# Side-chain changes in a minibinder against a Desmospora DUF1850 protein

A tryptophan, lying on a strand two positions from a histidine, is the most distinctive residue of the site examined here. The target is a DUF1850 domain-containing protein from Desmospora, possibly a single domain of it, and the binder is a helical minibinder of 80 residues. All structures and outcomes described here are computed, and none has been measured.

Target sequence: MVLLLGCAWLLWPLHMLQVRDVETEEVYFRVPVEESQTVRLSWIHSIERTPWVEEYTVREKQFWLREVRVKSFGAGVDVEAAEVVNRDGWVIMRGMDRSDPALIFRYSTKAEYRLEVEGHLFNLKQRVAHHRPLQVRIETYPRFWLLIQDGGEPDENTPSTNG

Starting binder sequence: SIREELRELSRKVEEIIRKYREGKLTVEEVEALMEEVREAYMKLRRELPYGGYDEKRKLFYLYDLLAYYLDLAIEKERRQ

At the start, Y41 and R45 on the binder's second helix meet target E48, and a loop carrying Y50 lies against target F73. The third helix runs past target W43, H45 and S46 towards H131. Each step is compared with the baseline, the best design up to that point.

## 1. A to L at position 73

Mutating A to L at position 73 is predicted to boost binding, and the variant becomes the baseline. Neither side chain on this part of the third helix keeps contact with the target. Binder R45 and Y50 adjust, settling against target F73 and D78 respectively, so any benefit is presumably indirect.

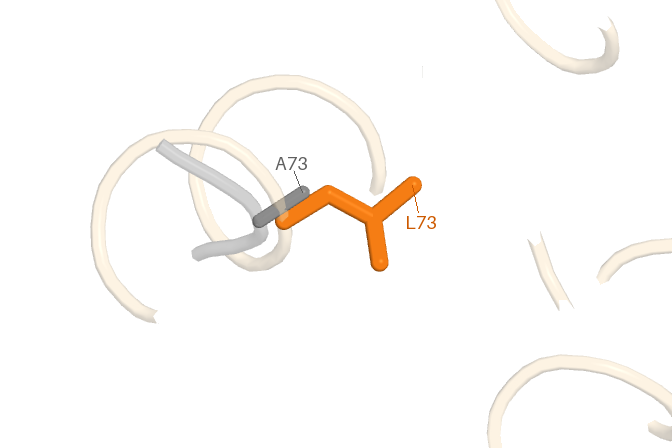
A to L at position 73, with the old side chain gray and the new one orange; target residues, blue in these close-ups, are too distant to appear. Each close-up shows one of several predicted models, with close polar atoms joined by dashes; a bond that most other predictions lack is treated as absent in the text.

## 2. Y to F at position 50 and Y to K at position 61

With Y to F at position 50 and Y to K at position 61, predicted binding is weaker, and the baseline stands. Binder Y50 lies against target F73, D78, V84, V91 and M93; in the shifted pose, F50 retains only F73 of these. Binder K61 loses the tyrosine's packing on target I104 and F105. Either loss could be responsible.

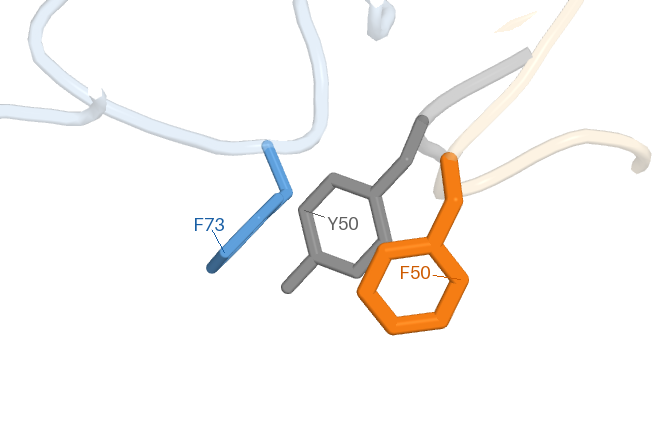
Y to F at position 50 near target F73, with the old binder laid onto the new pose.

## 3. M to Q at position 42

The mutation M to Q at position 42 gives a much poorer predicted binder and is discarded. The methionine, on the second helix, only grazes target I47, and glutamine makes no lasting contact. So small a change hardly explains the result, although a polar group here might disturb the binder's own packing.

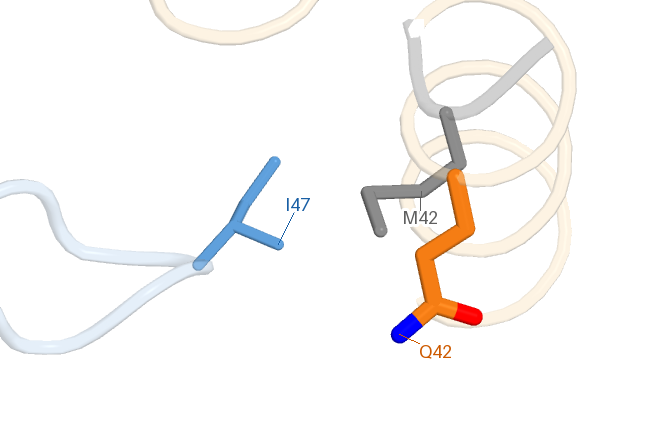
M to Q at position 42 beside target I47.

## 4. R to F at position 45 and F to Y at position 60

Together, R to F at position 45 and F to Y at position 60 score far below the baseline and are dropped. No reliable pose emerges. Phenylalanine cannot reproduce binder R45's salt bridge to target E48, while Y60 adds a hydroxyl to a ring packed against target W43 and H45. Their effects cannot be separated.

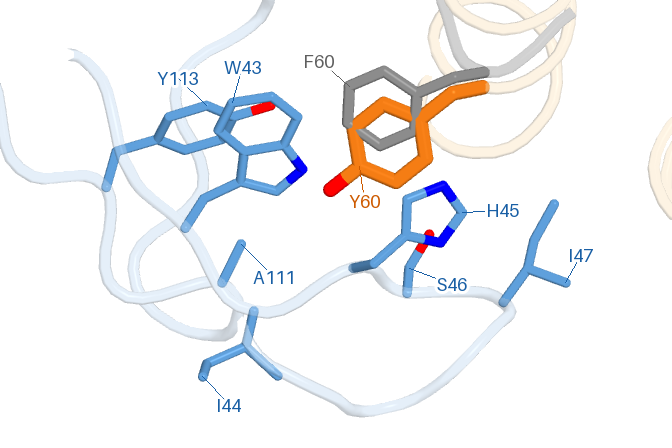
F to Y at position 60 among target W43, H45, S46 and Y113.

## 5. G to P at position 51, D to N at position 54 and R to H at position 57

Combining G to P at position 51, D to N at position 54 and R to H at position 57 is predicted to diminish binding sharply, so none is kept. The pose moves, and binder G51's backbone hydrogen bond to target D78 disappears. So do the salt bridges from binder D54 to target R98 and from binder R57 to target E54, which neutral replacements cannot sustain.

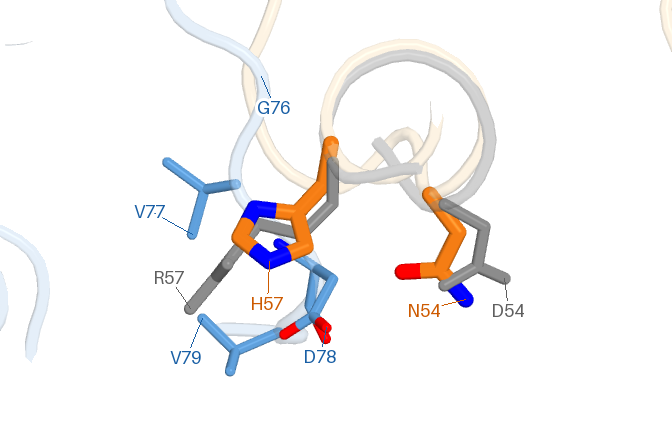
R to H at position 57 and D to N at position 54 near target G76, V77, D78 and V79, with the old binder laid onto the new pose.

## 6. Y to V at position 53

Changing Y to V at position 53 is predicted to destabilize the complex greatly, and the tyrosine stays. Early in the third helix, Y53 hydrogen-bonds to target W52 and E54 and packs against target L65, V68 and R98. The valine variant has no dependable pose, perhaps because its side chain is too short to reach this patch.

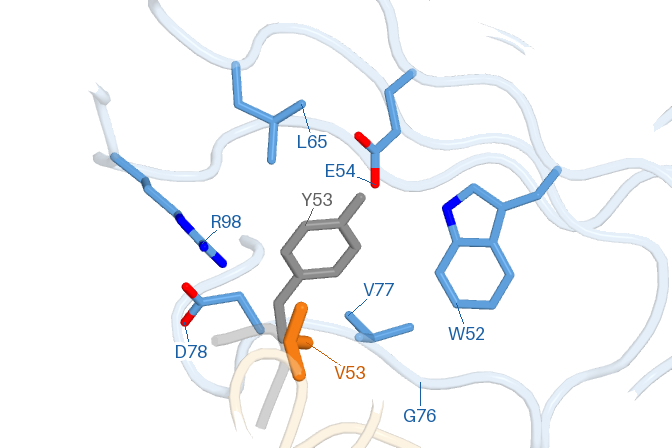
Y to V at position 53 among target W52, E54, L65 and R98.

## 7. R to P at position 38, P to L at position 49 and Y to A at position 61

A variant with R to P at position 38, P to L at position 49 and Y to A at position 61 scores well below the baseline, by a large margin, and is set aside. Its placement is uncertain. Binder R38 and P49 only brush the target, but proline can disrupt the second helix, and leucine frees the loop. Alanine also removes the ring resting on target I104 and F105.

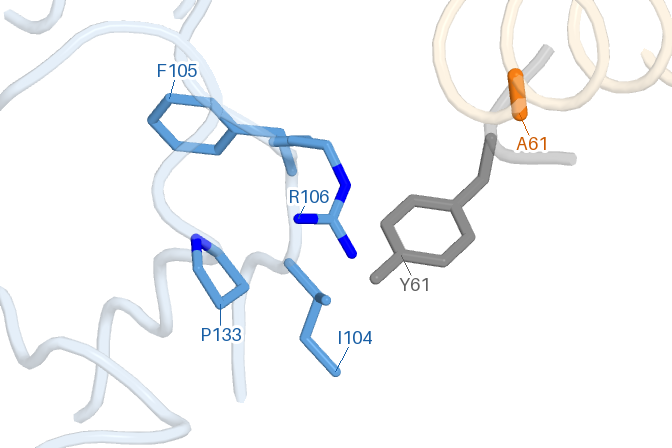
Y to A at position 61 beside target I104, F105, R106 and P133.

## 8. Y to R at position 53

Predicted binding is weaker with Y to R at position 53, leaving the baseline unchanged. Arginine forms a salt bridge with target E54, but brings its positive charge close to target R98 and gives up the tyrosine's packing. One favorable charge pair apparently cannot cover those costs.

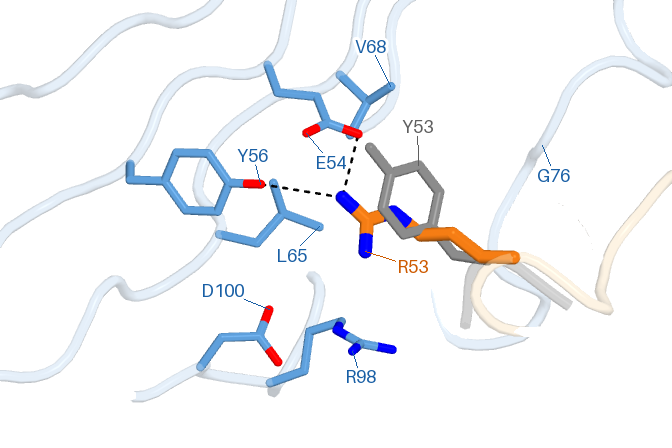
Y to R at position 53 among target E54, L65, V68 and R98.

## 9. L to E at position 65

L to E at position 65 yields a poorer predicted binder, which is not retained. The leucine, midway along the third helix, lightly touches target R106. Glutamate might be expected to pair with that arginine, yet it makes no stable contact and the pose shifts.

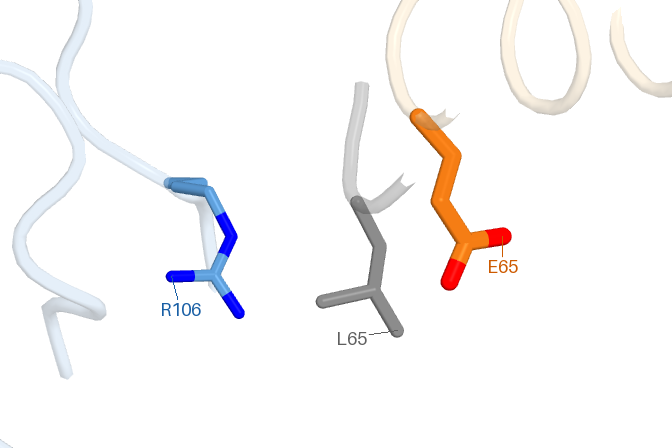
L to E at position 65 beside target R106.

## 10. F to E at position 60 and Y to K at position 68

The pair F to E at position 60 and Y to K at position 68 is predicted to stabilize the complex, and both enter the baseline. Where phenylalanine only packed, binder E60 hydrogen-bonds to target W43, H45 and the backbone of S46, all possible donors to a carboxylate. Binder K68 keeps contact with target H131 but approaches the like charges of target R106 and R132. The contacts point to E60 as the likelier contributor, though it is not tested alone.

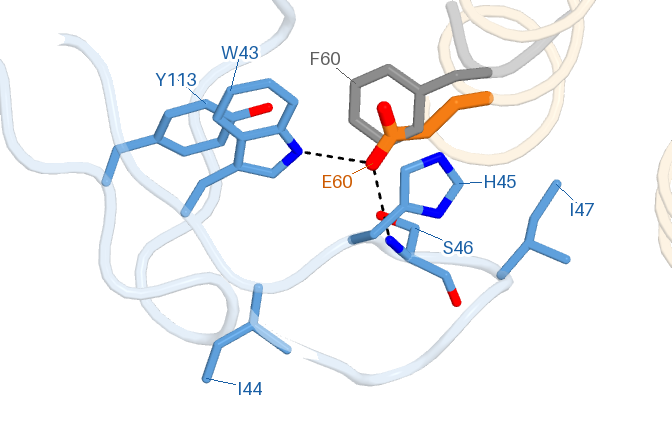
F to E at position 60 among target W43, H45, S46 and Y113.

## 11. Y to I at position 53

With Y to I at position 53, predicted binding is essentially unchanged, and the baseline keeps its tyrosine. Isoleucine trades a hydrogen bond to target E54 and contact with target V77 and R98 for packing against target W52 and M93. Sufficient nonpolar reach thus seems able to replace the ring and its hydroxyl.

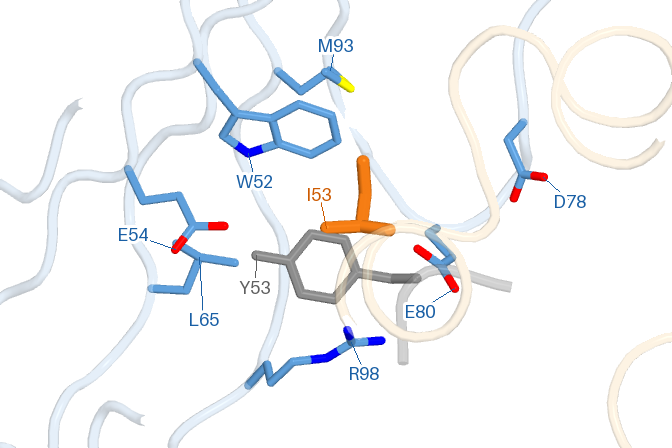
Y to I at position 53 among target W52, E54, M93 and R98.

## 12. M to A at position 42 and R to D at position 45

Introducing M to A at position 42 with R to D at position 45 is predicted to diminish binding severely, and both are rejected. Binder D45 turns the salt bridge with target E48 into a meeting of like charges and loses the hydrogen bond to target S72. Repulsion is a plausible cause, but M42, already sensitive in step 3, changes too.

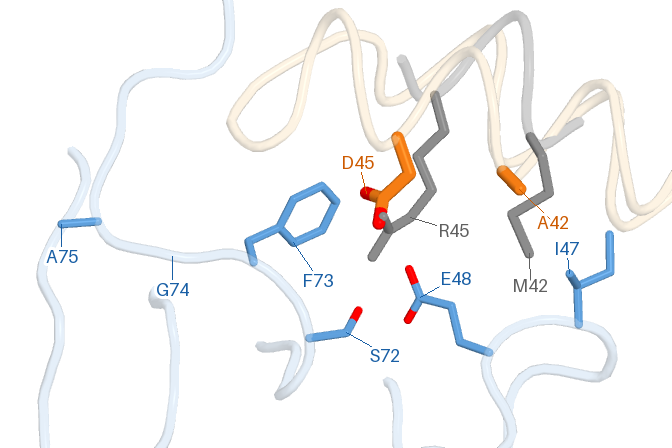
R to D at position 45 and M to A at position 42 near target I47, E48 and S72.

## 13. L to K at position 65

For L to K at position 65, predicted binding is far weaker, so leucine remains. In this baseline it packs on target R106, whereas the lysine variant finds no convincing pose. Repulsion may contribute, but since glutamate also scores below leucine, the position more likely favors a nonpolar side chain.

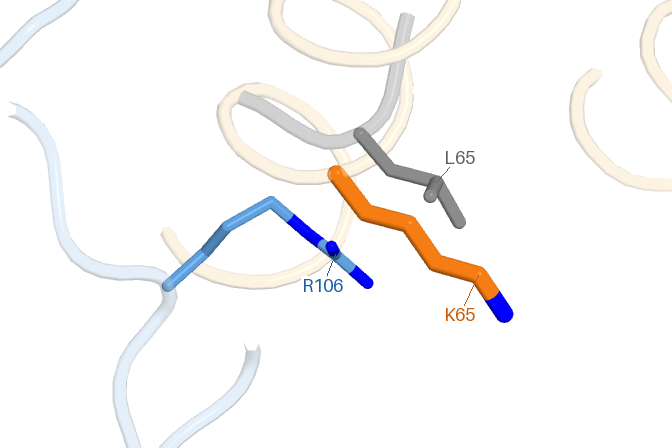
L to K at position 65 beside target R106, with the variant laid onto the earlier design's pose.

## 14. R to K at position 45, Y to E at position 53 and D to Y at position 64

The variant bearing R to K at position 45, Y to E at position 53 and D to Y at position 64 is a far poorer predicted binder and goes no further. Without a credible pose, only the old contacts offer clues. Lysine lacks arginine's branched hydrogen-bonding group for target E48 and S72, and binder E53 could repel target E54. A bulky ring also replaces the aspartate bonded to target S46.

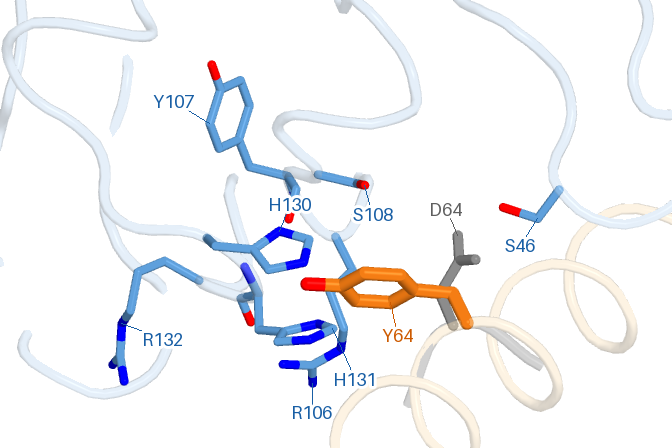
D to Y at position 64 near target S46, R106 and H131, with the variant laid onto the earlier design's pose.

## 15. L to A at position 48, Y to I at position 53 and A to E at position 67

Taken together, L to A at position 48, Y to I at position 53 and A to E at position 67 score above the baseline and are carried forward. Binder E67 gains a salt bridge to target K110 and packs on target H131, which alanine scarcely reaches. Binder I53 rests on target V68, and A48, in the loop, grazes target D78. Because isoleucine alone is neutral in step 11, the salt bridge is an attractive explanation, but it is not isolated.

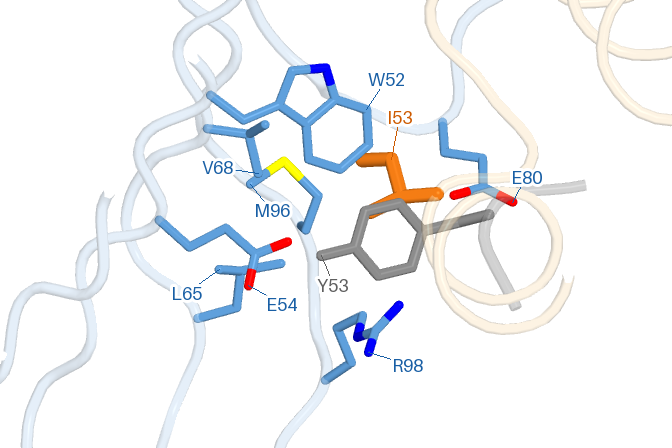
Y to I at position 53 among target W52, E54, V68 and R98.

## 16. D to E at position 64

Lengthening D to E at position 64 is predicted to destabilize the complex, and aspartate is retained. Glutamate keeps the contacts with target S46 and R106 and adds a hydrogen bond to target Y113. However, binder E67 loses both target K110 and H131, suggesting that the local gain comes at a greater cost one helical turn away.

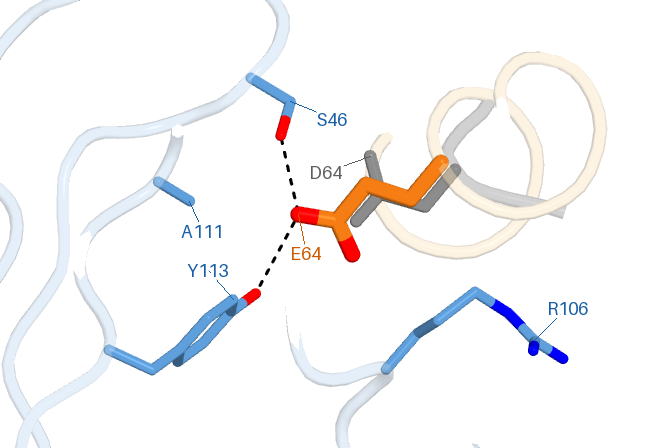
D to E at position 64 among target S46, R106, A111 and Y113.

## 17. E to D at position 60, Y to Q at position 61 and K to Y at position 68

Predicted binding is much weaker with E to D at position 60, Y to Q at position 61 and K to Y at position 68, and the baseline holds. Binder D60 preserves the hydrogen bonds but no longer packs on target W43. Binder Q61 gives up packing on target R106, though it bonds to that residue's backbone and to target Y113. Binder Y68 removes a like-charge pairing and lies against target H130 and H131. These mixed changes do not clearly explain so large a fall.

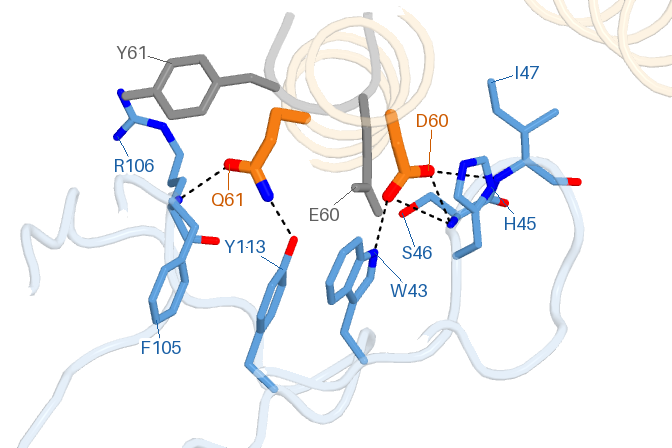
E to D at position 60 and Y to Q at position 61 among target W43, H45, F105 and R106.

## 18. P to Q at position 49

The mutation P to Q at position 49 scores far below the baseline and is not adopted. Proline makes only glancing contact with target G76 and D78, yet the variant has no trustworthy pose. Its rigidity may hold the loop that presents binder Y50.

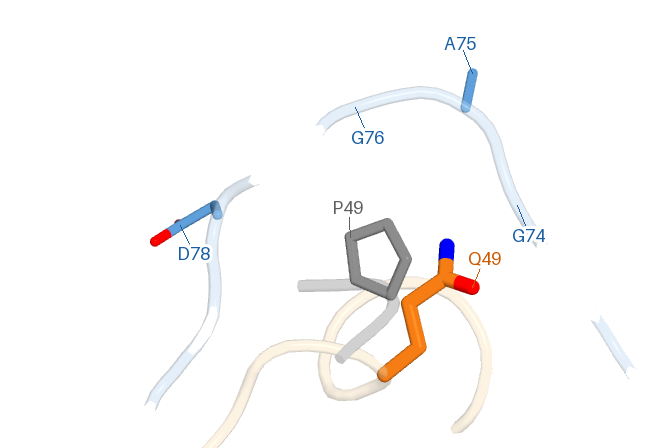
P to Q at position 49 near target G74, A75, G76 and D78, with the variant laid onto the earlier design's pose.

## What the predictions favor

The best design comes from step 15 and carries L73, E60, K68, A48, I53 and E67. It is a far better predicted binder than the starting design, with a confidently modelled interface.

Final binder sequence: SIREELRELSRKVEEIIRKYREGKLTVEEVEALMEEVREAYMKLRREAPYGGIDEKRKLEYLYDLLEKYLDLLIEKERRQ

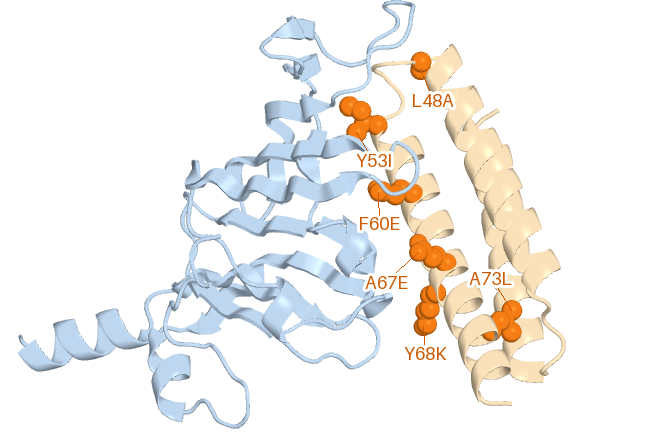
The whole final complex, with the target pale blue, the binder pale orange and the side chains that differ from the start as orange spheres.

Along the binder's third helix, the predictions favor well-placed acids: E60 at target W43, H45 and S46, the short D64 at target S46, and E67 at target K110. Binder Y41 and R45 engage target E48, while binder D54 and R57 pair with target R98 and E54. Most of these assignments rest on contacts and combined mutations.

Packing comes from binder Y50 against target F73, V91 and M93, Y61 against target F105 and R106, and L65 against target R106. Position 53 accepts tyrosine or isoleucine, but fares worse with valine or arginine. The predictions argue against either charge at position 65, a longer acid at position 64, and an acid facing target E48. They also favor keeping binder M42 and P49, whose replacement is costly despite how little they touch the target.